Researcher: The target is an MmyB-like transcription regulator ligand binding domain-containing protein from Actinomycetes.

Target sequence: MLEPTAAIVVNRLTEILACTEGYRTLMGASGQLDDELPDLAGYAFTDPRAKQFFPDWDRVADHLVATLKQGPFRADPNIDALADRLTITAGAAFTDRVETVPSLPPVTGITRIQHPEAGALRMAYETLDLPADDDQQLIVYLPADDATAAALDALNGRRPGALRAVSG

Starting minibinder: SLLEQRERFLRRLRRRPAPQYADVFGFFFEILLERLDDSDDDEESRRELIRDLRSEAERFSASFRPHAEAFVEAFEEVLRERRQ

Computed backbone of the complex, before any changes:
Amino acid sequence: MLEPTAAIVVNRLTEILACTEGYRTLMGASGQLDDELPDLAGYAFTDPRAKQFFPDWDRVADHLVATLKQGPFRADPNIDALADRLTITAGAAFTDRVETVPSLPPVTGITRIQHPEAGALRMAYETLDLPADDDQQLIVYLPADDATAAALDALNGRRPGALRAVSG
Amino acid sequence: SLLEQRERFLRRLRRRPAPQYADVFGFFFEILLERLDDSDDDEESRRELIRDLRSEAERFSASFRPHAEAFVEAFEEVLRERRQ
Repeated sequence: MLEPTAAIVVNRLTEILACTEGYRTLMGASGQLDDELPDLAGYAFTDPRAKQFFPDWDRVADHLVATLKQGPFRADPNIDALADRLTITAGAAFTDRVETVPSLPPVTGITRIQHPEAGALRMAYETLDLPADDDQQLIVYLPADDATAAALDALNGRRPGALRAVSG
Repeated sequence: SLLEQRERFLRRLRRRPAPQYADVFGFFFEILLERLDDSDDDEESRRELIRDLRSEAERFSASFRPHAEAFVEAFEEVLRERRQ
């Protein structure tokens, strides 16, 4: 695997514009990446697997709403359309958060994942604003403890006793 | 190729990060190059990019900030070489 570390680039609509192979391995089992243009908010609020995959779903939902509320929010017609869709499909779970969640998402934190193959994972995320004229972010997910690191190594095809490739 | 540029970039880092961060650095390097290829690549744009990257590097923890600074220094060298 060329990119075992999980990372993505997202835009203001939380659409995933690029991802590492490590992210596909980590999040592919959730169904998040099934669509042609996957997005974090659409998955979290509309896919029935999301609440089981994210034990801390409430925090994930808050974070995503805070992200959508940055900047112009509904004054941007693309975000307005997304908010209408989420209002219809998710109802109060979305609209109550629009009313109450501040527009400043945390740039670091811990996300728990209940992975169907790897089990319970604790992932530390870091968020960087990409330079340029877009409101795009790089999000990196790293294991928050040794048990998670070992589980990710196994998931990515690295096992105890396997020959290690030497990185240059 | 882009893979060759990525590997060369990672090798010039003054402070080598842990393997998991090296993957992120390689990924981020490729994204930055792609954006440069998609935009007007002039001296002012390059200086603004480096300035923004330095500002982002300051947001990291004290333990990680030296690695982020090493990234910016190596990337600035790549930009200088591309002018030639």

Modeller: All structures and binding outcomes here are computed predictions, untested by experiment.

Researcher: The first step makes Q20E, F27Y, I31Y and R35K in the binder. What do the original residues touch?

Modeller: The starting binder has no reliable placement, so contacts are unknown for Gln20, in a loop, and Phe27, Ile31 and Arg35, in helix 2. Together the mutations are predicted to destabilize the complex. The placement stays uncertain, leaving no structural explanation.

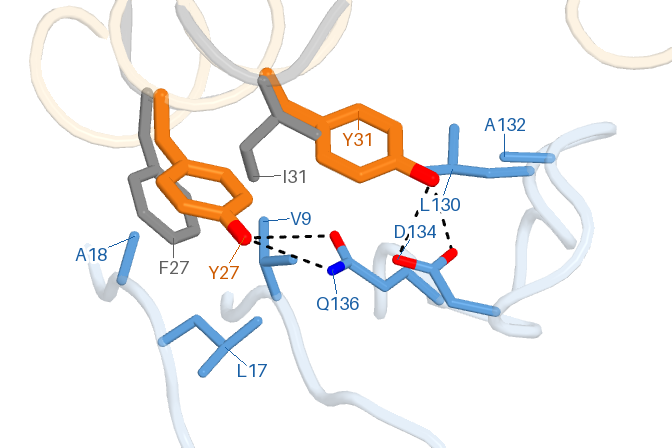
F27Y and I31Y near target Val9, Ala18 and Leu130, with the old binder overlaid on the new pose, old side chains gray, new ones orange and target residues blue. Throughout, dashed lines are the polar contacts of just the one model drawn; the text counts only contacts that most of the models share.

Researcher: Back on the starting design, what about F27L alone?

Modeller: Replacing Phe27 with leucine is predicted to destabilize the complex. Neither version docks convincingly, so a need for the larger ring is only a guess.

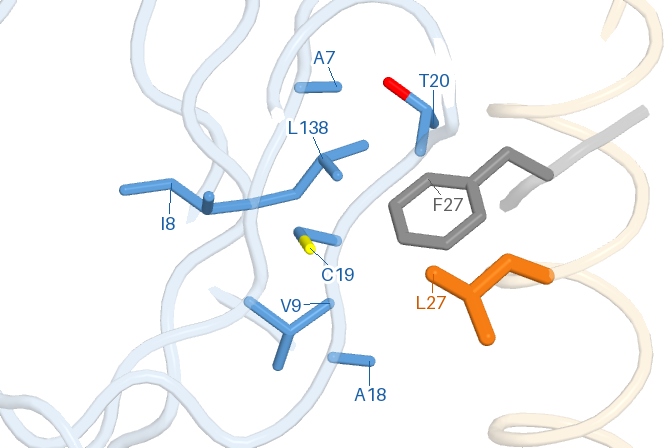
F27L with target Ala7, Val9, Ala18 and Leu138.

Researcher: And D23Y, E30D and R35S in helix 2, with E56K in helix 3?

Modeller: The prediction is a less stable complex. Several charges change at once, and without trustworthy contacts none can be singled out.

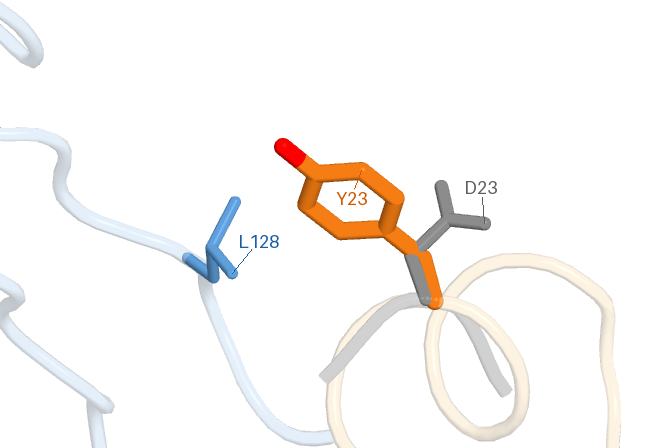
D23Y near target Leu128, with the old binder overlaid on the new pose.

Researcher: Next come F27N, F28G and R35Q, plus R59N in helix 3.

Modeller: This set is also predicted to destabilize the complex, and the binder's position remains unresolved. Losing two aromatic rings removes hydrophobic surface, and glycine tends to weaken helices, so either might contribute.

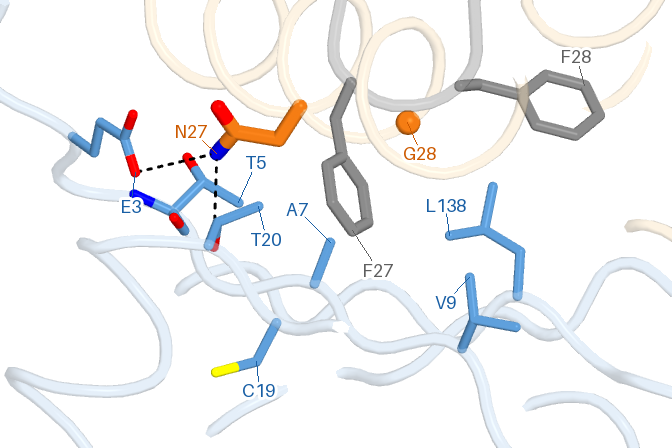
F27N and F28G with target Ala7, Val9 and Leu138.

Researcher: What about Y21L in the loop, together with F27I, L32I and R35S?

Modeller: They are expected to destabilize the complex, so the starting design stays. There are no dependable contacts, before or after, to explain it.

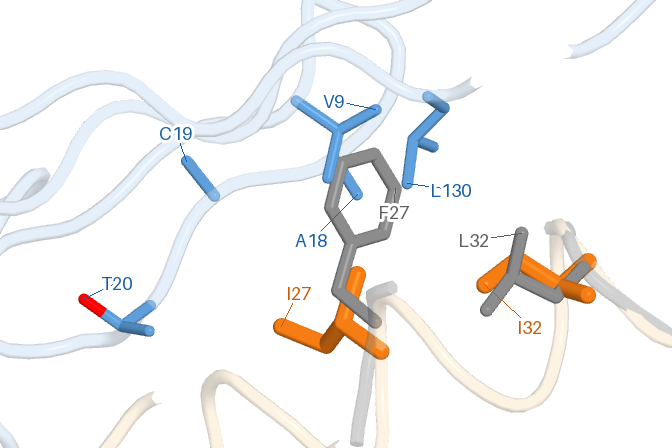
F27I and L32I near target Val9, Ala18 and Leu130, with the old binder overlaid on the new pose.

Researcher: D52E lengthens an acidic side chain in helix 3. Does that matter?

Modeller: Predicted stability is about the same, and Asp52 is retained. The charge is conserved, and the binder still has no clear placement.

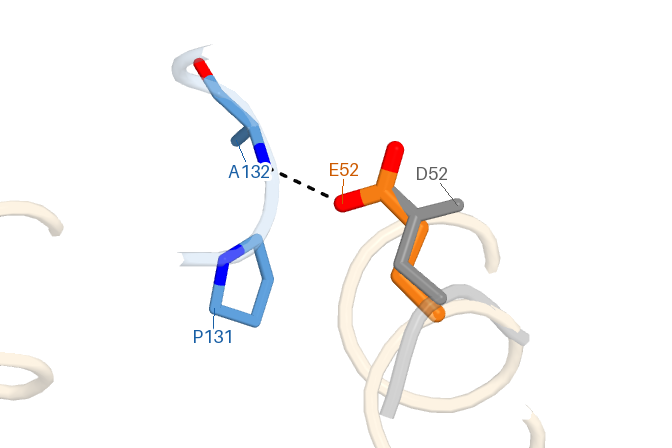
D52E with target Pro131 and Ala132.

Researcher: F28L replaces a helix 2 ring, whose contacts are unknown, with a smaller hydrophobic side chain.

Modeller: That is predicted to stabilize the complex, giving the best design so far. The binder now takes a defined position, though its Leu28 only grazes target Leu130. So little contact suggests that the benefit comes from removing an obstructive ring or changing the binder's own packing.

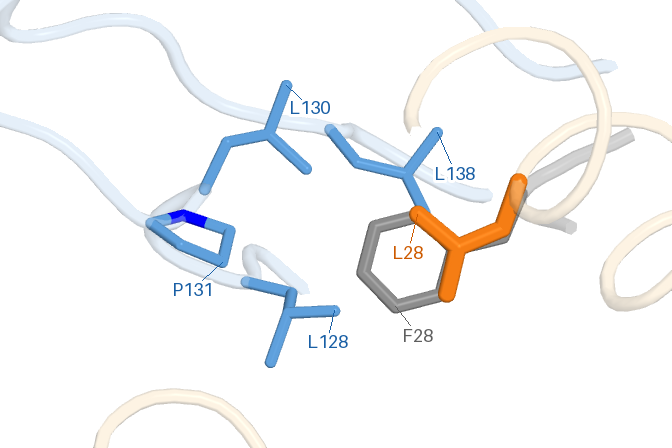
F28L with target Leu128, Leu130, Pro131 and Leu138.

Researcher: With Leu28 carried forward, what does Q20Y do?

Modeller: Binder Gln20 makes a backbone hydrogen bond to target Thr5 and rests against target Leu142. Tyrosine is predicted to destabilize the complex, and is dropped. The placement becomes uncertain again, perhaps because the bulky ring disturbs the loop's fit.

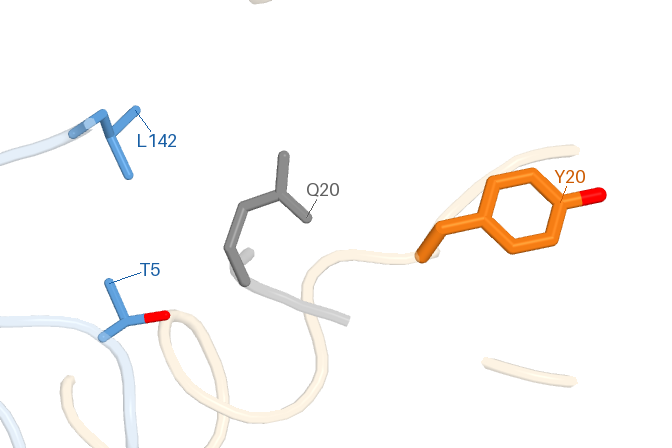
Q20Y near target Thr5 and Leu142, with the variant overlaid on the earlier design's pose.

Researcher: How about E56Q? Binder Glu56 lies against target Asp129, which is also negatively charged.

Modeller: It is predicted to stabilize the complex greatly, and joins the best design so far. Gln56 contacts target Leu128 and Asp129 and hydrogen bonds to the latter's backbone. The neutral amide probably relieves repulsion while supplying a hydrogen bond donor that the carboxylate lacks.

Elsewhere, binder Leu28 gains target Leu128 and Leu138, and binder Leu53 also reaches Leu128. The gains apparently outweigh the packing lost by binder Arg6, Gln20 and Phe27 against target Glu3, Leu142 and Ile8, respectively.

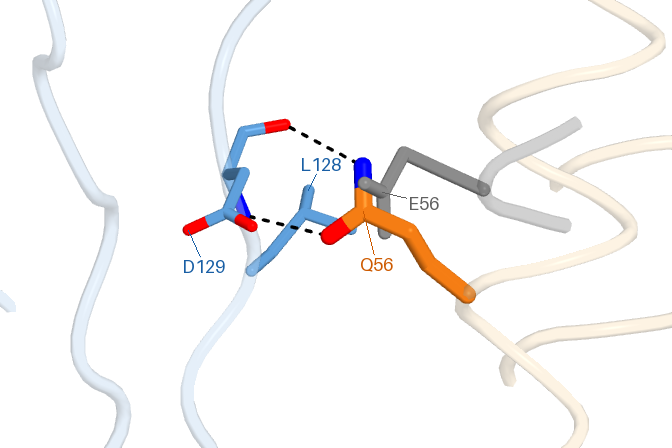
E56Q with target Leu128 and Asp129.

Researcher: I31E puts a charge in helix 2, where the isoleucine touches target Leu130.

Modeller: The modelled complex is about as stable as before, so Ile31 stays. Glu31 lies against target Val9, while binder Phe27 loses target Ala7. The position may be exposed enough for glutamate to pack with its carbon stem and keep its charge in water.

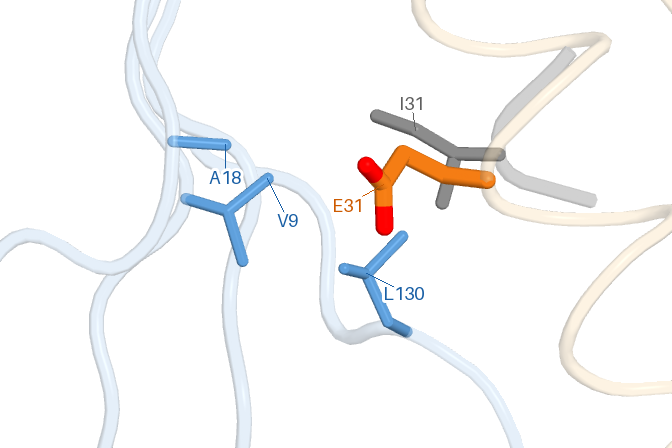
I31E with target Val9, Ala18 and Leu130.

Researcher: The next step combines F27L, L49V, Q56Y and F60H. What do those positions contact?

Modeller: Binder Phe27 covers target Ala7, Val9, Ala18, Cys19, Thr20 and Leu138. In helix 3, Leu49 meets target Pro131, and Gln56 holds target Leu128 and Asp129. Phe60, in the following loop, lies on target Glu126 and Leu128.

The combination is predicted to destabilize the complex severely, and is discarded. No reliable docking survives, plausibly because several anchors change together, though their shares cannot be separated.

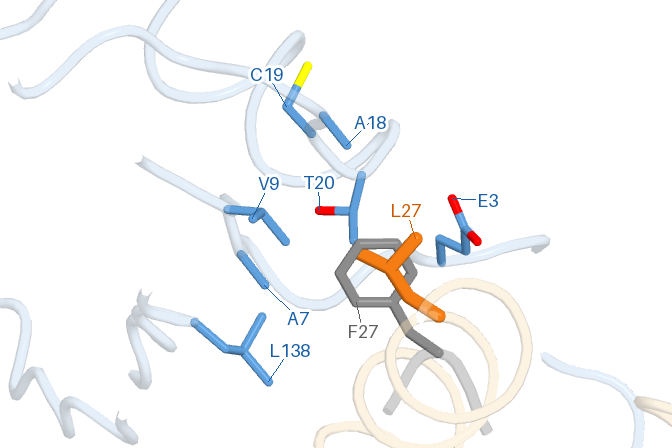
F27L with target Ala7, Val9, Ala18, Cys19, Thr20 and Leu138.

Researcher: What if only Phe27 changes over that patch, with F27R?

Modeller: A large destabilization is predicted, so Phe27 stays. Arg27 merely brushes target Glu3 and Ala18. A flexible, charged side chain seems a poor substitute for a ring covering this mostly nonpolar surface.

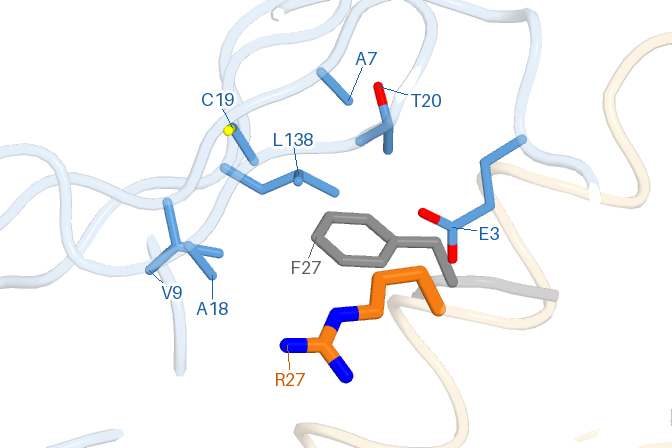
F27R with target Glu3, Val9, Ala18 and Leu138.

Researcher: And Y21E, where the binder's loop tyrosine leans on target Leu142?

Modeller: That is predicted to destabilize the complex sharply, and is not kept. Glu21 finds no lasting partner on the target. The ring likely shelters that leucine from water in a way a carboxylate cannot.

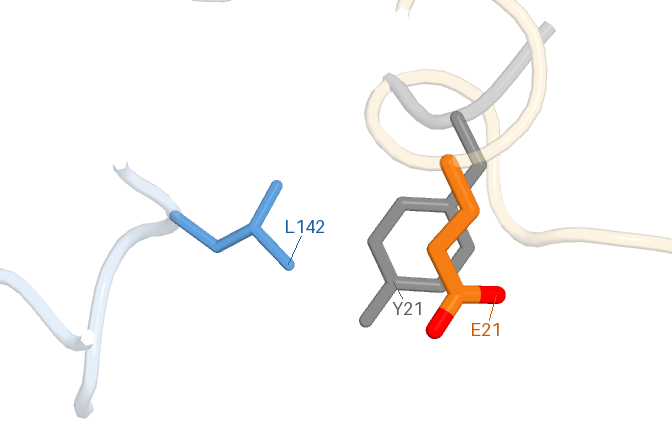
Y21E with target Leu142.

Researcher: Now take E34R in helix 2, S39K and S61T in loops, and E73D in helix 4.

Modeller: Of these, only Ser61 steadily touches the target, hydrogen bonding to its Glu126, including through a backbone bond. The set is predicted to stabilize the complex, and all four mutations enter the best design so far.

Thr61 keeps that bonding and adds packing against target Thr108 and Glu126, while the other three still make no steady contact. Threonine's extra methyl is a plausible cause, but the more positive overall charge could also help near an acidic target surface.

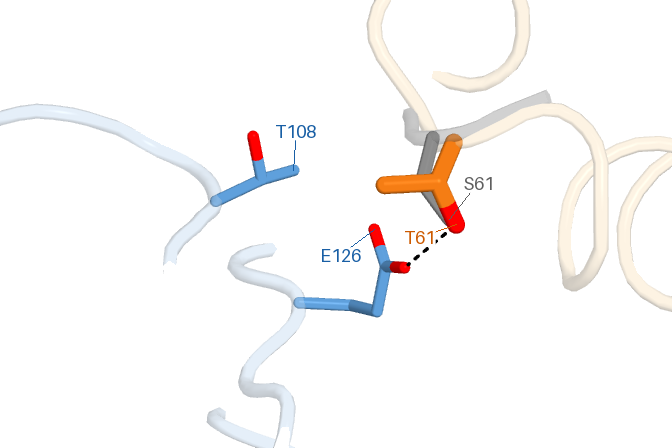
S61T with target Thr108 and Glu126.

Researcher: In helix 4, binder Phe64 sits against target Glu126 and Leu142. What happens with F64R?

Modeller: The complex is predicted to be strongly destabilized, so Phe64 remains. Arg64 forms a salt bridge with target Glu126 but leaves Leu142. Binder Leu53, Phe60 and Thr61 lose packing on target Leu128, Glu126 and Thr108, respectively, although binder Gln20 regains target Thr5 and Leu142. The new charge pair apparently cannot repay the lost packing.

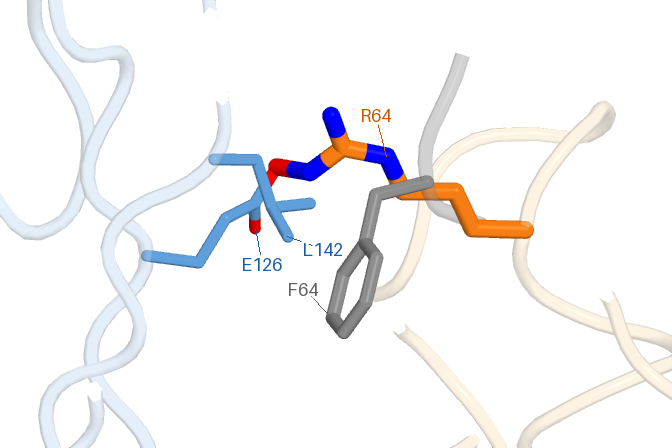
F64R with target Glu126 and Leu142.

Researcher: A68F enlarges a helix 4 residue that has no consistent contact with the target.

Modeller: The prediction is a more stable complex, making this the best design so far. Phe68 reaches target Leu128, and binder Arg59 gains a hydrogen bond to the backbone of target Thr127. The ring probably fills space beside the leucine that alanine leaves open.

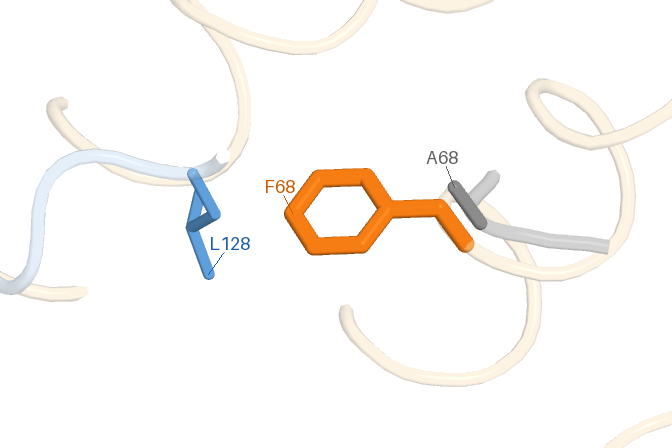
A68F with target Leu128.

Researcher: What about F60I, where the binder's loop phenylalanine lies on target Glu126 and Leu128?

Modeller: Isoleucine is predicted to destabilize the complex, so Phe60 is kept. Ile60 only skims target Thr108, Glu126, Thr127 and Leu128. Binder Leu28 and Leu53 also lose Leu128, and binder Arg59 loses its bond to Thr127. The shorter, branched side chain may fail to seat its neighbours as the flat ring does.

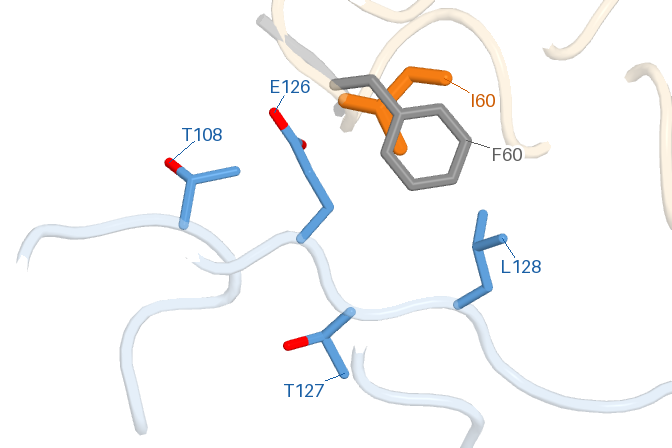
F60I with target Thr108, Glu126, Thr127 and Leu128.

Researcher: Which design is best overall?

Modeller: The one carrying F28L, E34R, S39K, E56Q, S61T, A68F and E73D. Its interface is confidently modelled, and its complex is predicted to be far more stable than the starting one.

Final sequence: SLLEQRERFLRRLRRRPAPQYADVFGFLFEILLRRLDDKDDDEESRRELIRDLRSQAERFTASFRPHFEAFVDAFEEVLRERRQ

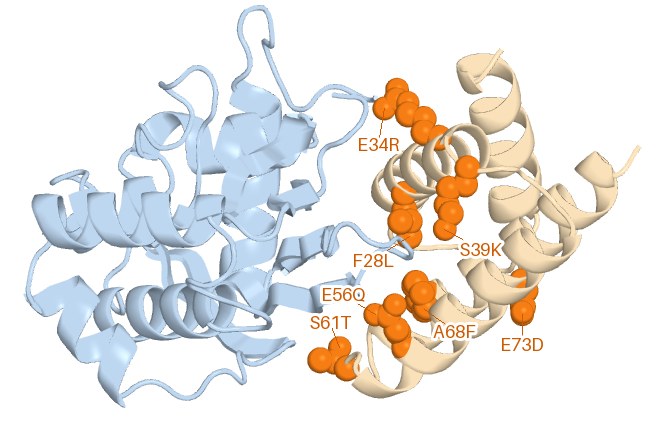
The final complex, with the target pale blue, the binder pale orange and side chains that differ from the start as orange spheres.

Researcher: So what does this target want from a binder?

Modeller: The predictions favor hydrophobic cover for its strands. Binder Phe27 spans the patch around target Val9 and Leu138, and binder Tyr21 and Phe64 cover target Leu142. Binder Leu28, Leu53, Phe60 and Phe68 gather around target Leu128. Size depends on the site: leucine is preferred to phenylalanine at binder position 28, while the ring is preferred at 27, 60 and 68.

Along the target stretch from Glu126 to Asp129, they favor neutral hydrogen bonding side chains, as in binder Gln56 and Thr61. The final model also has binder Asp23 bonding to target Thr5, and binder Arg6, Arg35 and Arg59 pairing with target Glu3, Asp134 and Asp129, respectively, though no step isolates those residues.

The predictions argue against an acid at binder position 56, tyrosine at 20, and trading the rings at 21, 27 or 64 for charged side chains, even when a salt bridge forms in return.